Student: The target is TnpB, an accessory protein of IS66 family insertion sequences in bacteria, and the binder is an antibody Fv, numbered sequentially along each chain.

Target: MLSPTAHVQIYIAVDAVDMRKGFDGLAAVVRQQLRREPMSGELFVFLNRHRDRVKILYWDRSGWVIFYKRLERGSFKLPARPEPGQRALQLDAAELALLLEGIDLADAKRRPRWVPGSRRGALDPRANA

Starting design: VH: EVQLQQSGPVLVKPGASVKISCKASGYTFTDDNMHWVRQSNGKSLEWIGRIYLGDGETSYKHNFKDKASLTVDKSSSTAYMELHSLTSEDSAVYYCARRALLYWGQGTTLTVSS VL: QAVVTQESALTTSPGETVTLTCRSSTGAITPLNNANWVQEKPDHLFTGLIAGTIDRVPGVPARFSGSLIGDKAALTITGAQTEDEAIYFCALIYRRLWVFGGGTKLTVL

Folding the sequences together gives this model.
């Protein structure tokens, strides 16, 4: 699970991106549109047009990482309505966690989605294996 | 095109409350924020807050949180700002603005005088 | 709290190119700050010029352009005209709150 520290800066792009973009394609969006350094350790969040898929690009000291998730029902929602011309919105870690669970941040309701093993609580076979 | 018509000038005594209206015409009312800004005589602009016209969600600059209350009446395409506990320091011209501060009303002069 | 700084006054002549700047106390301005430019003319006439740092508002003359130059947002008037004499404000968004600069009085002589 992606669990950023409280001090990590998190940005979600307002415009949808083509989910065929990989590391270099998404890094170009960060540099060109957001005018930020994608190797900074900051998290850069992208949604597809249908808002059922999310990619998060970040640099982890040794390489690029893309976290990629698809909702099986519902859609990811921006945390606020962007102003005209706004390219990205800043999130805190709590807002990112709610976004990733498919929770509407404006509604502040938590709606469980498809979580592997979620019916069994905090399944962690690694703790016993 | 987009027109924002504000209520007329107001003269009140300290301690009063006033309600300034901003009526929109010629544009879809609900899919935007209405911003409120003041300009004190000889001073720069201060952003007060905004209200999303679709659901009434508000945000305020910290120093206006207890001074201003923003509301919207969708049926009349009118946004309102109520200002509380007025003092002479609140005398200013107050504006509504849409589209990220790009379309402005004509301003409402508020005078607080004892 | 963030402070937005602009030149207090600039003078130019008709036909000249002039650039107004906007600086943030928190660091370099990026597209995340959504720098907007607004013109104030006499009798409280406010007109939006630039949205989102670079986007000219429909109906605004092509001589107005917005950009980022180094750490600053910039409004450039290419071929200034006498009617461009006005006060120009930039506004930056910080998270979800707007902050205005102090305004630049542009004189066209």
């Amino acid at each position: 699970m992606l669990s950023p520290t409280a001090h990590v800066q998190i940005y979600i792009a307002v415009d949808a991106v083509d989910m065929r973009k990989g590391f270099d394609g998404l890094a170009a969006v960060v540099r060109q549109q957001l005018r930020r350094e994608p190797m900074s350790g900051e998290l850069f969040v992208f949604l597809n047009r249908h808002r059922d898929r999310v990619k998060i690009l970040y640099w982890d000291r040794s390489g690029w990482v893309i976290f990629y998730k698809r909702l099986e029902r519902g859609s990811f929602k921006l945390p606020a309505r962007p102003e005209p011309g706004q390219r990205a919105l800043q999130l805190d870690a709590a807002e990112l966690a709610l976004l990733l669970e498919g929770i509407d941040l404006a509604d502040a309701k938590r709606r469980p989605r498809w979580v592997p093993g979620s019916r069994r609580g905090a399944l962690d076979p690694r703790a016993n294996a | 095109e987009v027109q924002l018509q504000q209520s007329g000038p107001v003269l009140v005594k300290p301690g009063a409350s006033v309600k300034i209206s901003c009526k929109a015409s010629g544009y879809t009312f609900t899919d935007d924020n209405m911003h409120w800004v003041r300009q004190s005589n000889g001073k720069s602009l201060e952003w007060i807050g905004r209200i999303y016209l679709g659901d009434g969600e508000t945000s305020y600059k910290h120093n206006f949180k207890d001074k201003a209350s923003l509301t919207v009446d969708k049926s009349s395409s009118t946004a309102y700002m109520e200002l509380h506990s007025l003092t002479s320091e609140d005398s200013a011209v107050y504006y509504c603005a849409r589209r990220a501060l790009l379309y402005w009303g004509q301003g409402t002069t508020l005078t607080v005088s004892s | 709290q963030a402070v937005v700084t602009q030149e207090s006054a600039l003078t130019t002549s008709p036909g000249e190119t002039v650039t107004l700047t906007c600086r943030s106390s928190t660091g370099a301005i990026t597209p995340l700050n959504n720098a907007n430019w607004v013109q104030e003319k006499p009798d409280h006439l406010f007109t939006g010029l630039i949205a989102g740092t670079i986007d000219r508002v429909p109906g605004v003359p092509a001589r107005f352009s917005g950009s980022l130059i180094g750490d600053k947002a910039a409004l450039t008037i290419t071929g200034a005209q006498t009617e461009d004499e006005a006060i120009y404000f930039c506004a930056l968004i910080y998270r979800r709150l707007w902050v205005f600069g102090g305004g630049t009085k542009l004189t066209v002589l």

How does the binder sit?

Tutor: The structures and binding effects here are computed, so however plausible, none is a measurement. The Fv grips the target's loop from R81 to R87. Heavy-chain N33 and H35 hydrogen-bond to target E83, and light-chain D55 pairs with target R87. Light-chain CDR-L1 lies against target Y11, R35 and R36, while CDR-L3 reaches target Q90, D92 and E95.

Student: Light-chain N34 hydrogen-bonds to the backbone of target P84 and Q86, and light-chain I54 grazes target R87. Do N34T and I54F together strengthen the hold?

Tutor: No, predicted binding gets weaker. The variant has no reliable placement, so its contacts are unknown. Threonine may be too short for those backbone bonds, but either substitution could be responsible.

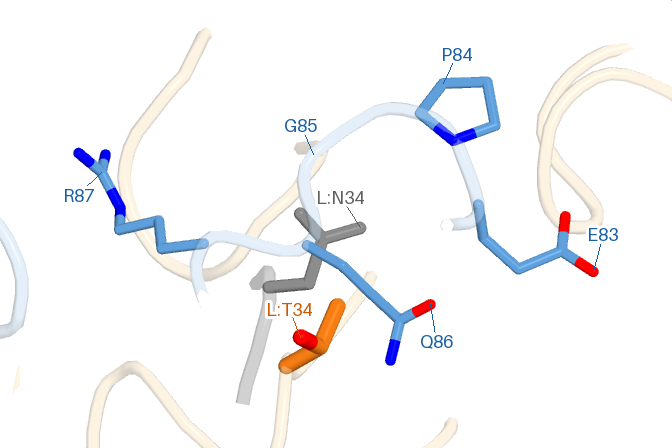
Light-chain N34T beside target E83 to R87, with the old side chain gray, the new one orange and target residues blue. In every panel, a dashed line is a polar contact in that particular model; the description keeps to bonds found in a majority of the models.

Student: Light-chain T30 brushes target L34, R35 and R36. How does T30L, combined with light-chain N34H, alter the interaction?

Tutor: The predicted interaction is greatly diminished, and again the pose is uncertain. Histidine's ring may fit poorly against the target loop, though the leucine's share cannot be separated.

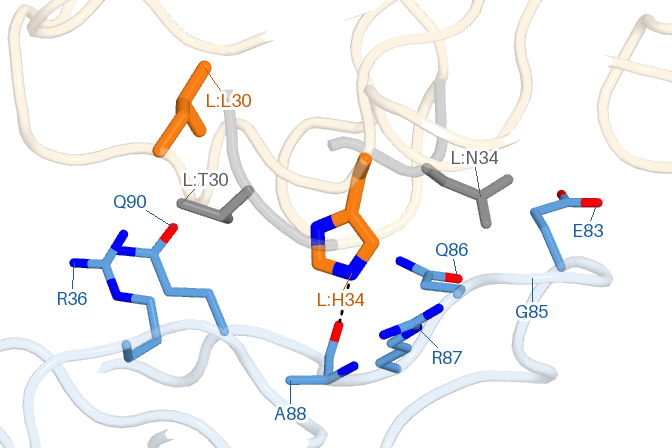
Light-chain N34H and T30L near target R36, Q86 and R87.

Student: Is binding preserved, improved or reduced by light-chain N34D alone, at that same backbone contact?

Tutor: Reduced, in the prediction, with no dependable pose. Aspartate has asparagine's shape but is charged and cannot donate hydrogen bonds, which suggests the neutral amide matters.

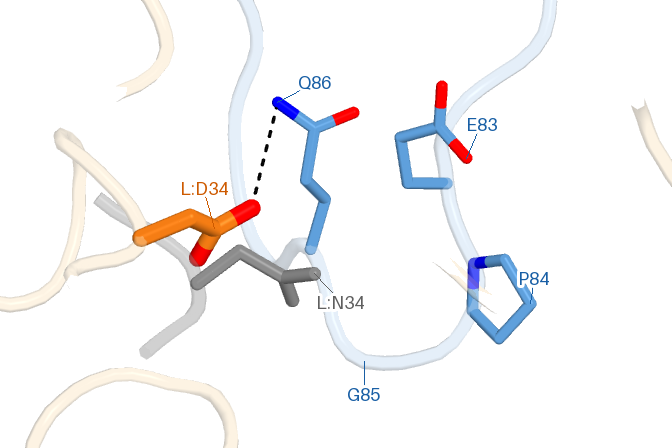
Light-chain N34D beside target E83, P84, G85 and Q86.

Student: Arginine can donate them. Does light-chain N34R strengthen the grip on that backbone?

Tutor: No, computed binding gets much weaker, and the placement is again doubtful. The site probably needs a donor of asparagine's size, and arginine is far longer.

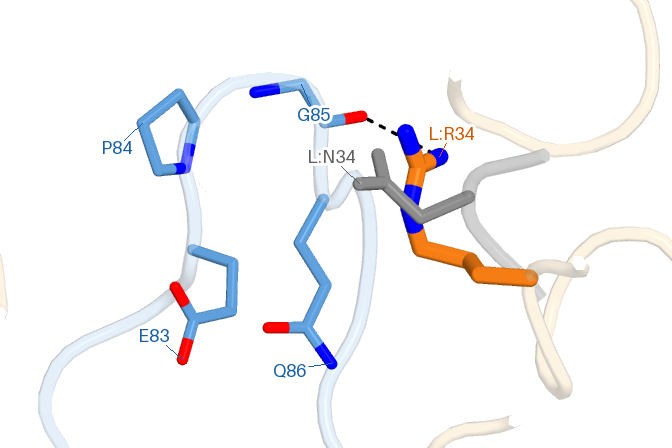
Light-chain N34R beside target E83 to Q86.

Student: Heavy-chain N33 hydrogen-bonds to target E83. What does N33Y do to the interaction?

Tutor: The modelled interaction is enhanced, and this becomes the running best. Tyrosine lies against target R81 and E83 and hydrogen-bonds to the R81 backbone. The binder shifts, forming salt bridges from heavy-chain R50 to target E83 and from heavy-chain D55 and E57 to target R81. That apparently outweighs losing the bonds from light-chain R95 to target D92 and light-chain R96 to target Q90.

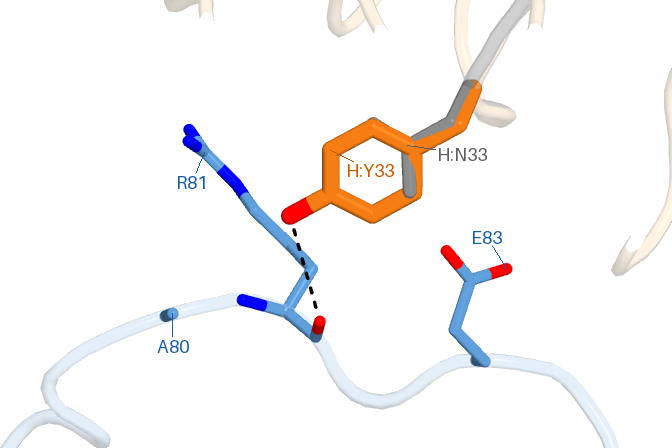
Heavy-chain N33Y with target A80, R81 and E83, the old binder overlaid on the new pose.

Student: Heavy-chain H35 bonds to target E83, and heavy-chain E57 now pairs with target R81. Is binding preserved, improved or reduced with H35Y and E57Y?

Tutor: Sharply reduced, by prediction. The pose moves, and although heavy-chain Y35 still bonds to target E83, Y57 only skims target A106. The lost salt bridge or crowding at position 35 could each contribute.

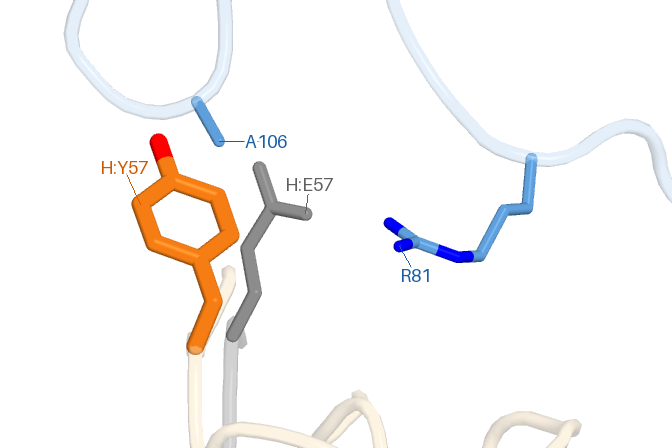
Heavy-chain E57Y with target R81 and A106.

Student: Heavy-chain A100 rests against target E83 and P84. Does A100V tighten the hold?

Tutor: No, binding is expected to weaken. Valine touches the same residues, and light-chain R95 regains target D92, but light-chain N34 loses its bond to the target's Q86 backbone. The extra bulk may nudge the loop out of place.

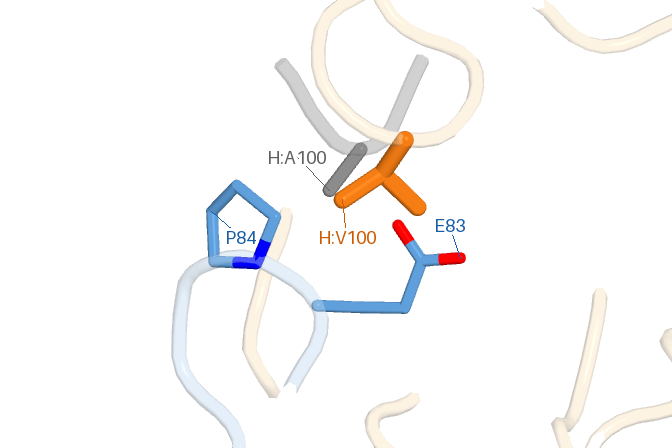
Heavy-chain A100V with target E83 and P84.

Student: Light-chain L32 contacts target Y11 and A88. How does L32W change the interaction?

Tutor: It leaves the predicted interaction about unaltered, so the running best stands. Tryptophan lies against target Y11 and hydrogen-bonds to it, but leaves A88, and a shift brings heavy-chain D32 near the like-charged target E83. Gains and costs may cancel.

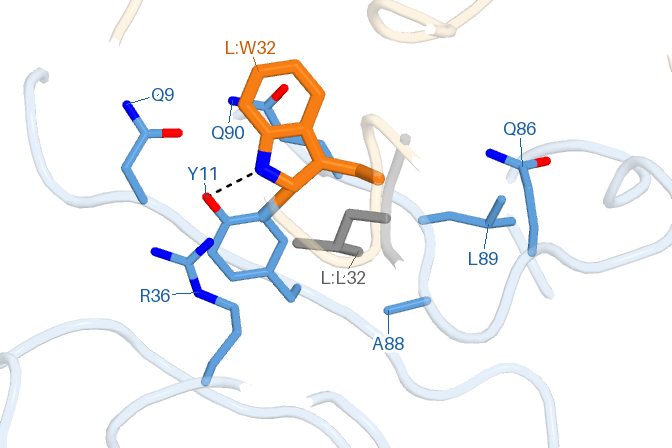
Light-chain L32W among target Y11, R36, A88 and Q90.

Student: And with light-chain L32F at that Y11 and A88 contact, is binding preserved, improved or reduced?

Tutor: Roughly preserved, in the model. Phenylalanine keeps both contacts and adds target L34 and R36, so touching more surface does not seem enough here.

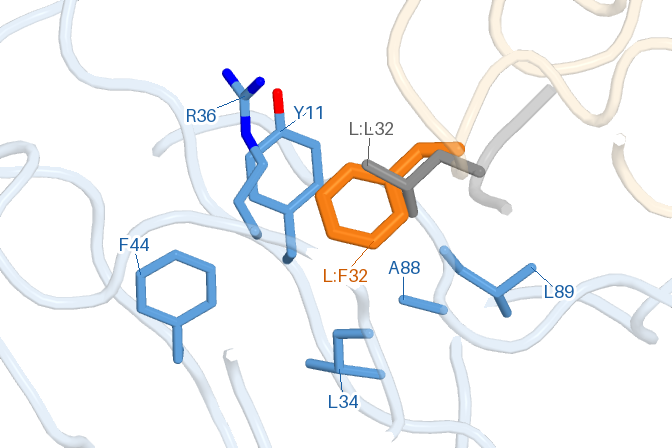
Light-chain L32F among target Y11, L34, R36 and A88.

Student: Light-chain R96 forms a salt bridge with target E95. Does R96G strengthen binding?

Tutor: No, predicted binding stays roughly where it was, and the substitution is not kept. Glycine makes no lasting contact, which suggests the bridge contributes little, perhaps because water competes for both charges.

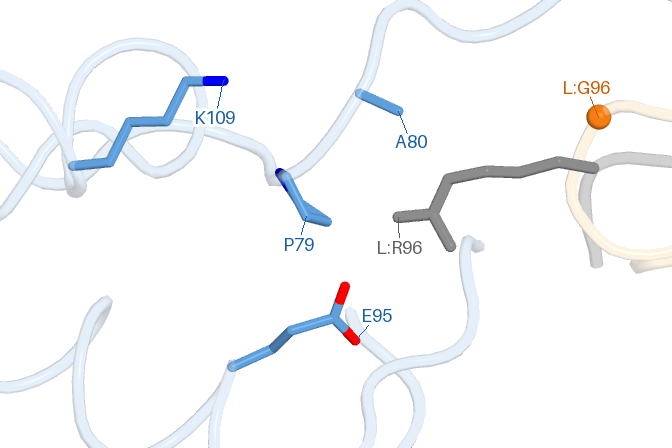
Light-chain R96G near target A80 and E95.

Student: Back at the leucine touching target Y11 and A88, how does light-chain L32V alter the interaction?

Tutor: The computed interaction is enhanced, giving a new running best. Valine keeps those contacts and adds target L89 and Q90, while its backbone bonds to target Q86. Light-chain R95 also gains bonds to target D92 and the Q90 backbone. A compact side chain probably lets the light chain settle closer than leucine or the aromatics allow.

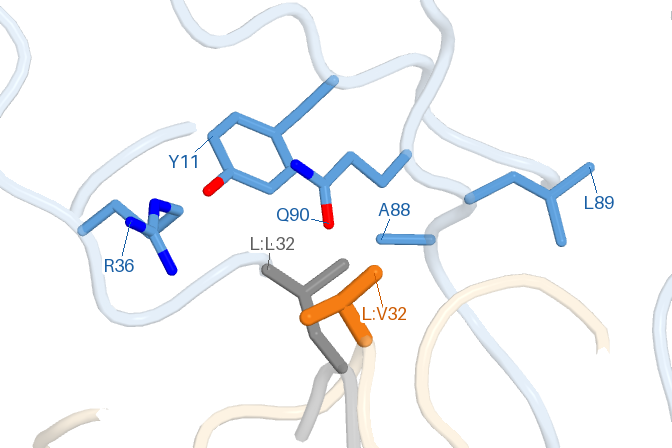
Light-chain L32V among target Y11, A88, L89 and Q90.

Student: Light-chain N34 still bonds to the backbone of target P84 and Q86. Is binding preserved, improved or reduced following N34F?

Tutor: The prediction is reduced binding. Phenylalanine rests on target G85 and Q86 but cannot make those bonds. Light-chain P31 also loses target L34, G52 loses target R87, and R95 loses its bond to target Q90. As with the other replacements, the small amide seems to be missed.

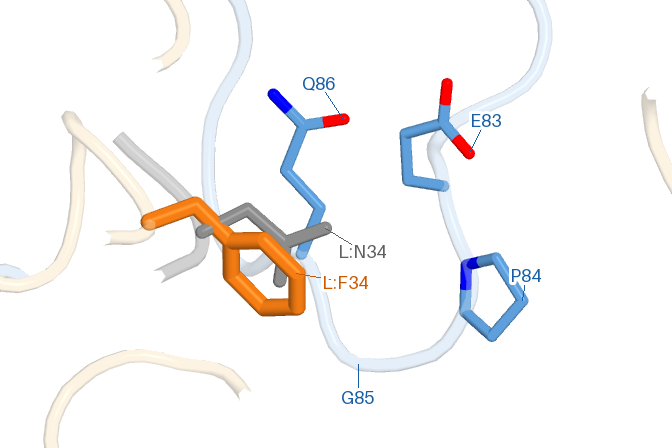
Light-chain N34F beside target P84, G85 and Q86.

Student: Light-chain P31 touches target L34 and R35, while light-chain R95 bonds to target Q90, D92 and E95. Do P31L and R95Y strengthen the hold?

Tutor: Yes, they strengthen predicted binding, and both join the running best. Light-chain L31 contacts target L34, R35 and R87 and forms a backbone-to-backbone bond with L34, plausibly using the NH that proline lacks. Light-chain Y95 trades salt bridges for contact with target Q90 and L91. Light-chain V32 gains target L34 and R36 while losing Q86 and L89, and light-chain N34 loses its bond to target P84. Neither substitution can take the credit alone.

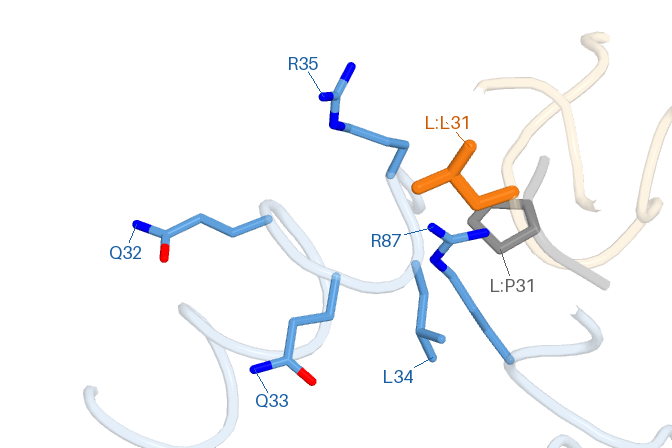
Light-chain P31L with target L34, R35 and R87.

Student: Heavy-chain R50 pairs with target E83, and the backbone of light-chain G52 bonds to target R87. How do R50S and G52Y affect the interaction?

Tutor: It is greatly diminished in the prediction. Serine makes no stable contact. Tyrosine keeps the R87 bond, lies along target P84 to Q86 and bonds to the P84 backbone, but light-chain N34 loses target Q86 and light-chain W98 loses its bond to target E83. Stripping E83 of partners and displacing the asparagine are both plausible causes.

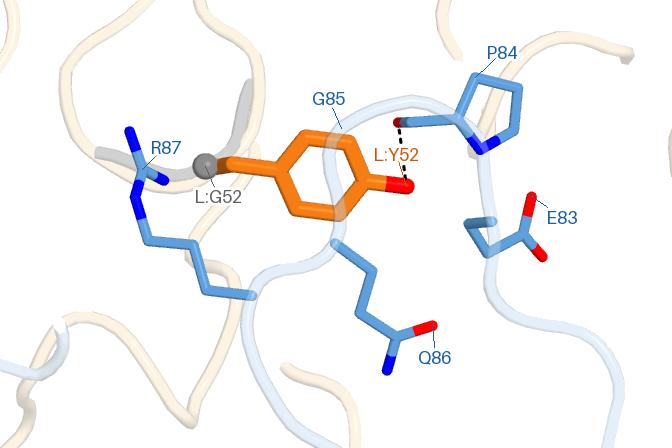
Light-chain G52Y beside target E83 to R87.

Student: Light-chain V32 sits among target Y11, L34, R36 and A88, and light-chain D55 pairs with target R87. Is binding preserved, improved or reduced with V32Q and D55W?

Tutor: Reduced, as modelled. Glutamine bonds to target R36 and the L34 backbone, but tryptophan finds no steady partner. Light-chain T30 loses target R35 and R36, and light-chain L31 loses its backbone bond. The cost may lie in the missing salt bridge, the disturbed CDR-L1, or both.

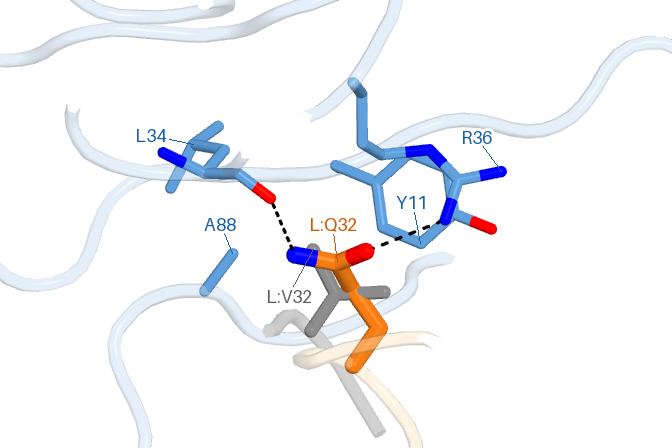
Light-chain V32Q among target Y11, L34, R36 and A88.

Student: Light-chain Y94 has no consistent target contact, and light-chain R96 pairs with target E95. Do Y94H and R96H strengthen binding?

Tutor: Yes, binding is predicted to strengthen, making this the running best. Light-chain H96 touches target A80 and hydrogen-bonds to E95 and the Q90 backbone, while H94 just grazes Q90. The pose shifts, bringing light-chain I93 against target E83 and Q86 and letting light-chain Y95 bond to target Q90. CDR-L3 seems to fit more closely, though the histidines' separate effects are unknown.

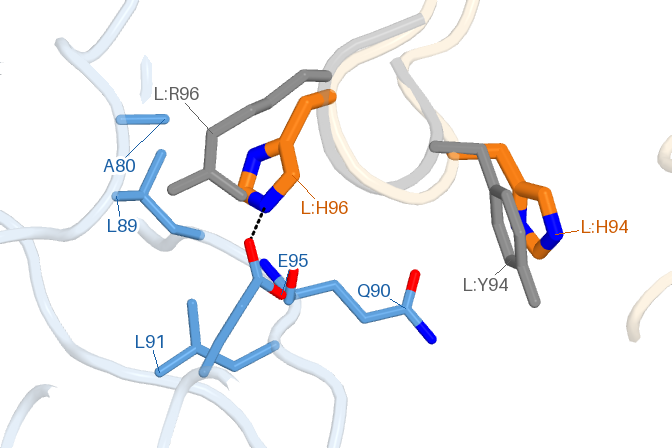
Light-chain R96H and Y94H with target A80, Q90 and E95, the old binder overlaid on the new pose.

Student: Heavy-chain A100 now only brushes target E83 and P84. How does A100I alter the interaction?

Tutor: The predicted interaction is diminished. Isoleucine presses on both residues, but the pose moves, light-chain I93 loses target E83 and Q86, and light-chain N34 loses its bond to target Q86. As with valine, bulk here seems to unseat neighbouring contacts.

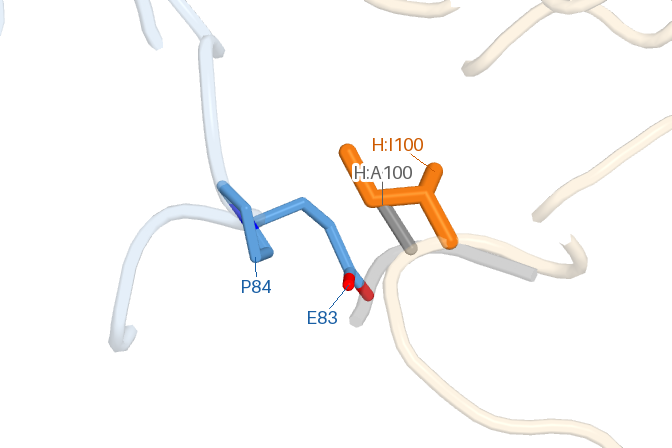
Heavy-chain A100I with target E83 and P84.

Student: Which design is best overall?

Tutor: The one carrying heavy-chain N33Y and light-chain P31L, L32V, Y94H, R95Y and R96H. It is predicted to bind far better than the start, with a confidently modelled interface.

Its sequence is: VH: EVQLQQSGPVLVKPGASVKISCKASGYTFTDDYMHWVRQSNGKSLEWIGRIYLGDGETSYKHNFKDKASLTVDKSSSTAYMELHSLTSEDSAVYYCARRALLYWGQGTTLTVSS VL: QAVVTQESALTTSPGETVTLTCRSSTGAITLVNNANWVQEKPDHLFTGLIAGTIDRVPGVPARFSGSLIGDKAALTITGAQTEDEAIYFCALIHYHLWVFGGGTKLTVL

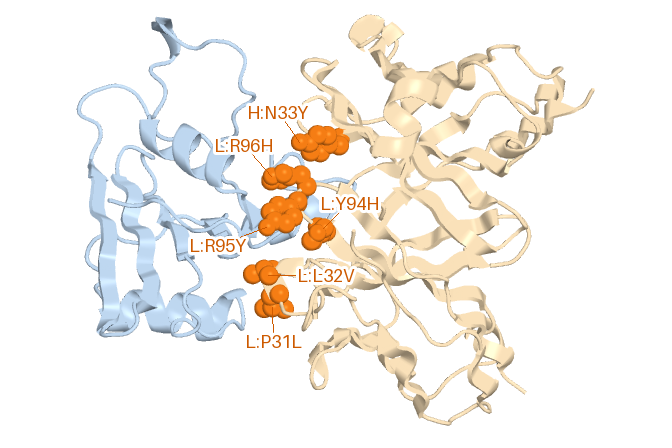
The final complex, with the target pale blue, the binder pale orange and the side chains that differ from the start as orange spheres.

Student: So what does this target want from a binder?

Tutor: The predictions favor a close fit around its R81 to R87 loop. Target E83 takes hydrogen bonds from heavy-chain H35 and light-chain W98 and a positive charge from heavy-chain R50. Target R81 suits tyrosine at heavy-chain 33 and acids at 55 and 57, while target R87 pairs with light-chain D55.

On the light chain, they favor asparagine at 34 for the target's Q86 backbone, compact valine at 32 by target Y11, and, as part of a pair, leucine at 31 against target L34. Near target Q90, tyrosine at 95 and histidine at 96 are favored over arginines, each introduced alongside another substitution.

They argue against replacing light-chain N34 or enlarging heavy-chain A100, and aromatics at light-chain 32 bring no predicted gain. Removing the charged partners of target R81, E83 or R87 also looks risky, although those losses always come with a second substitution.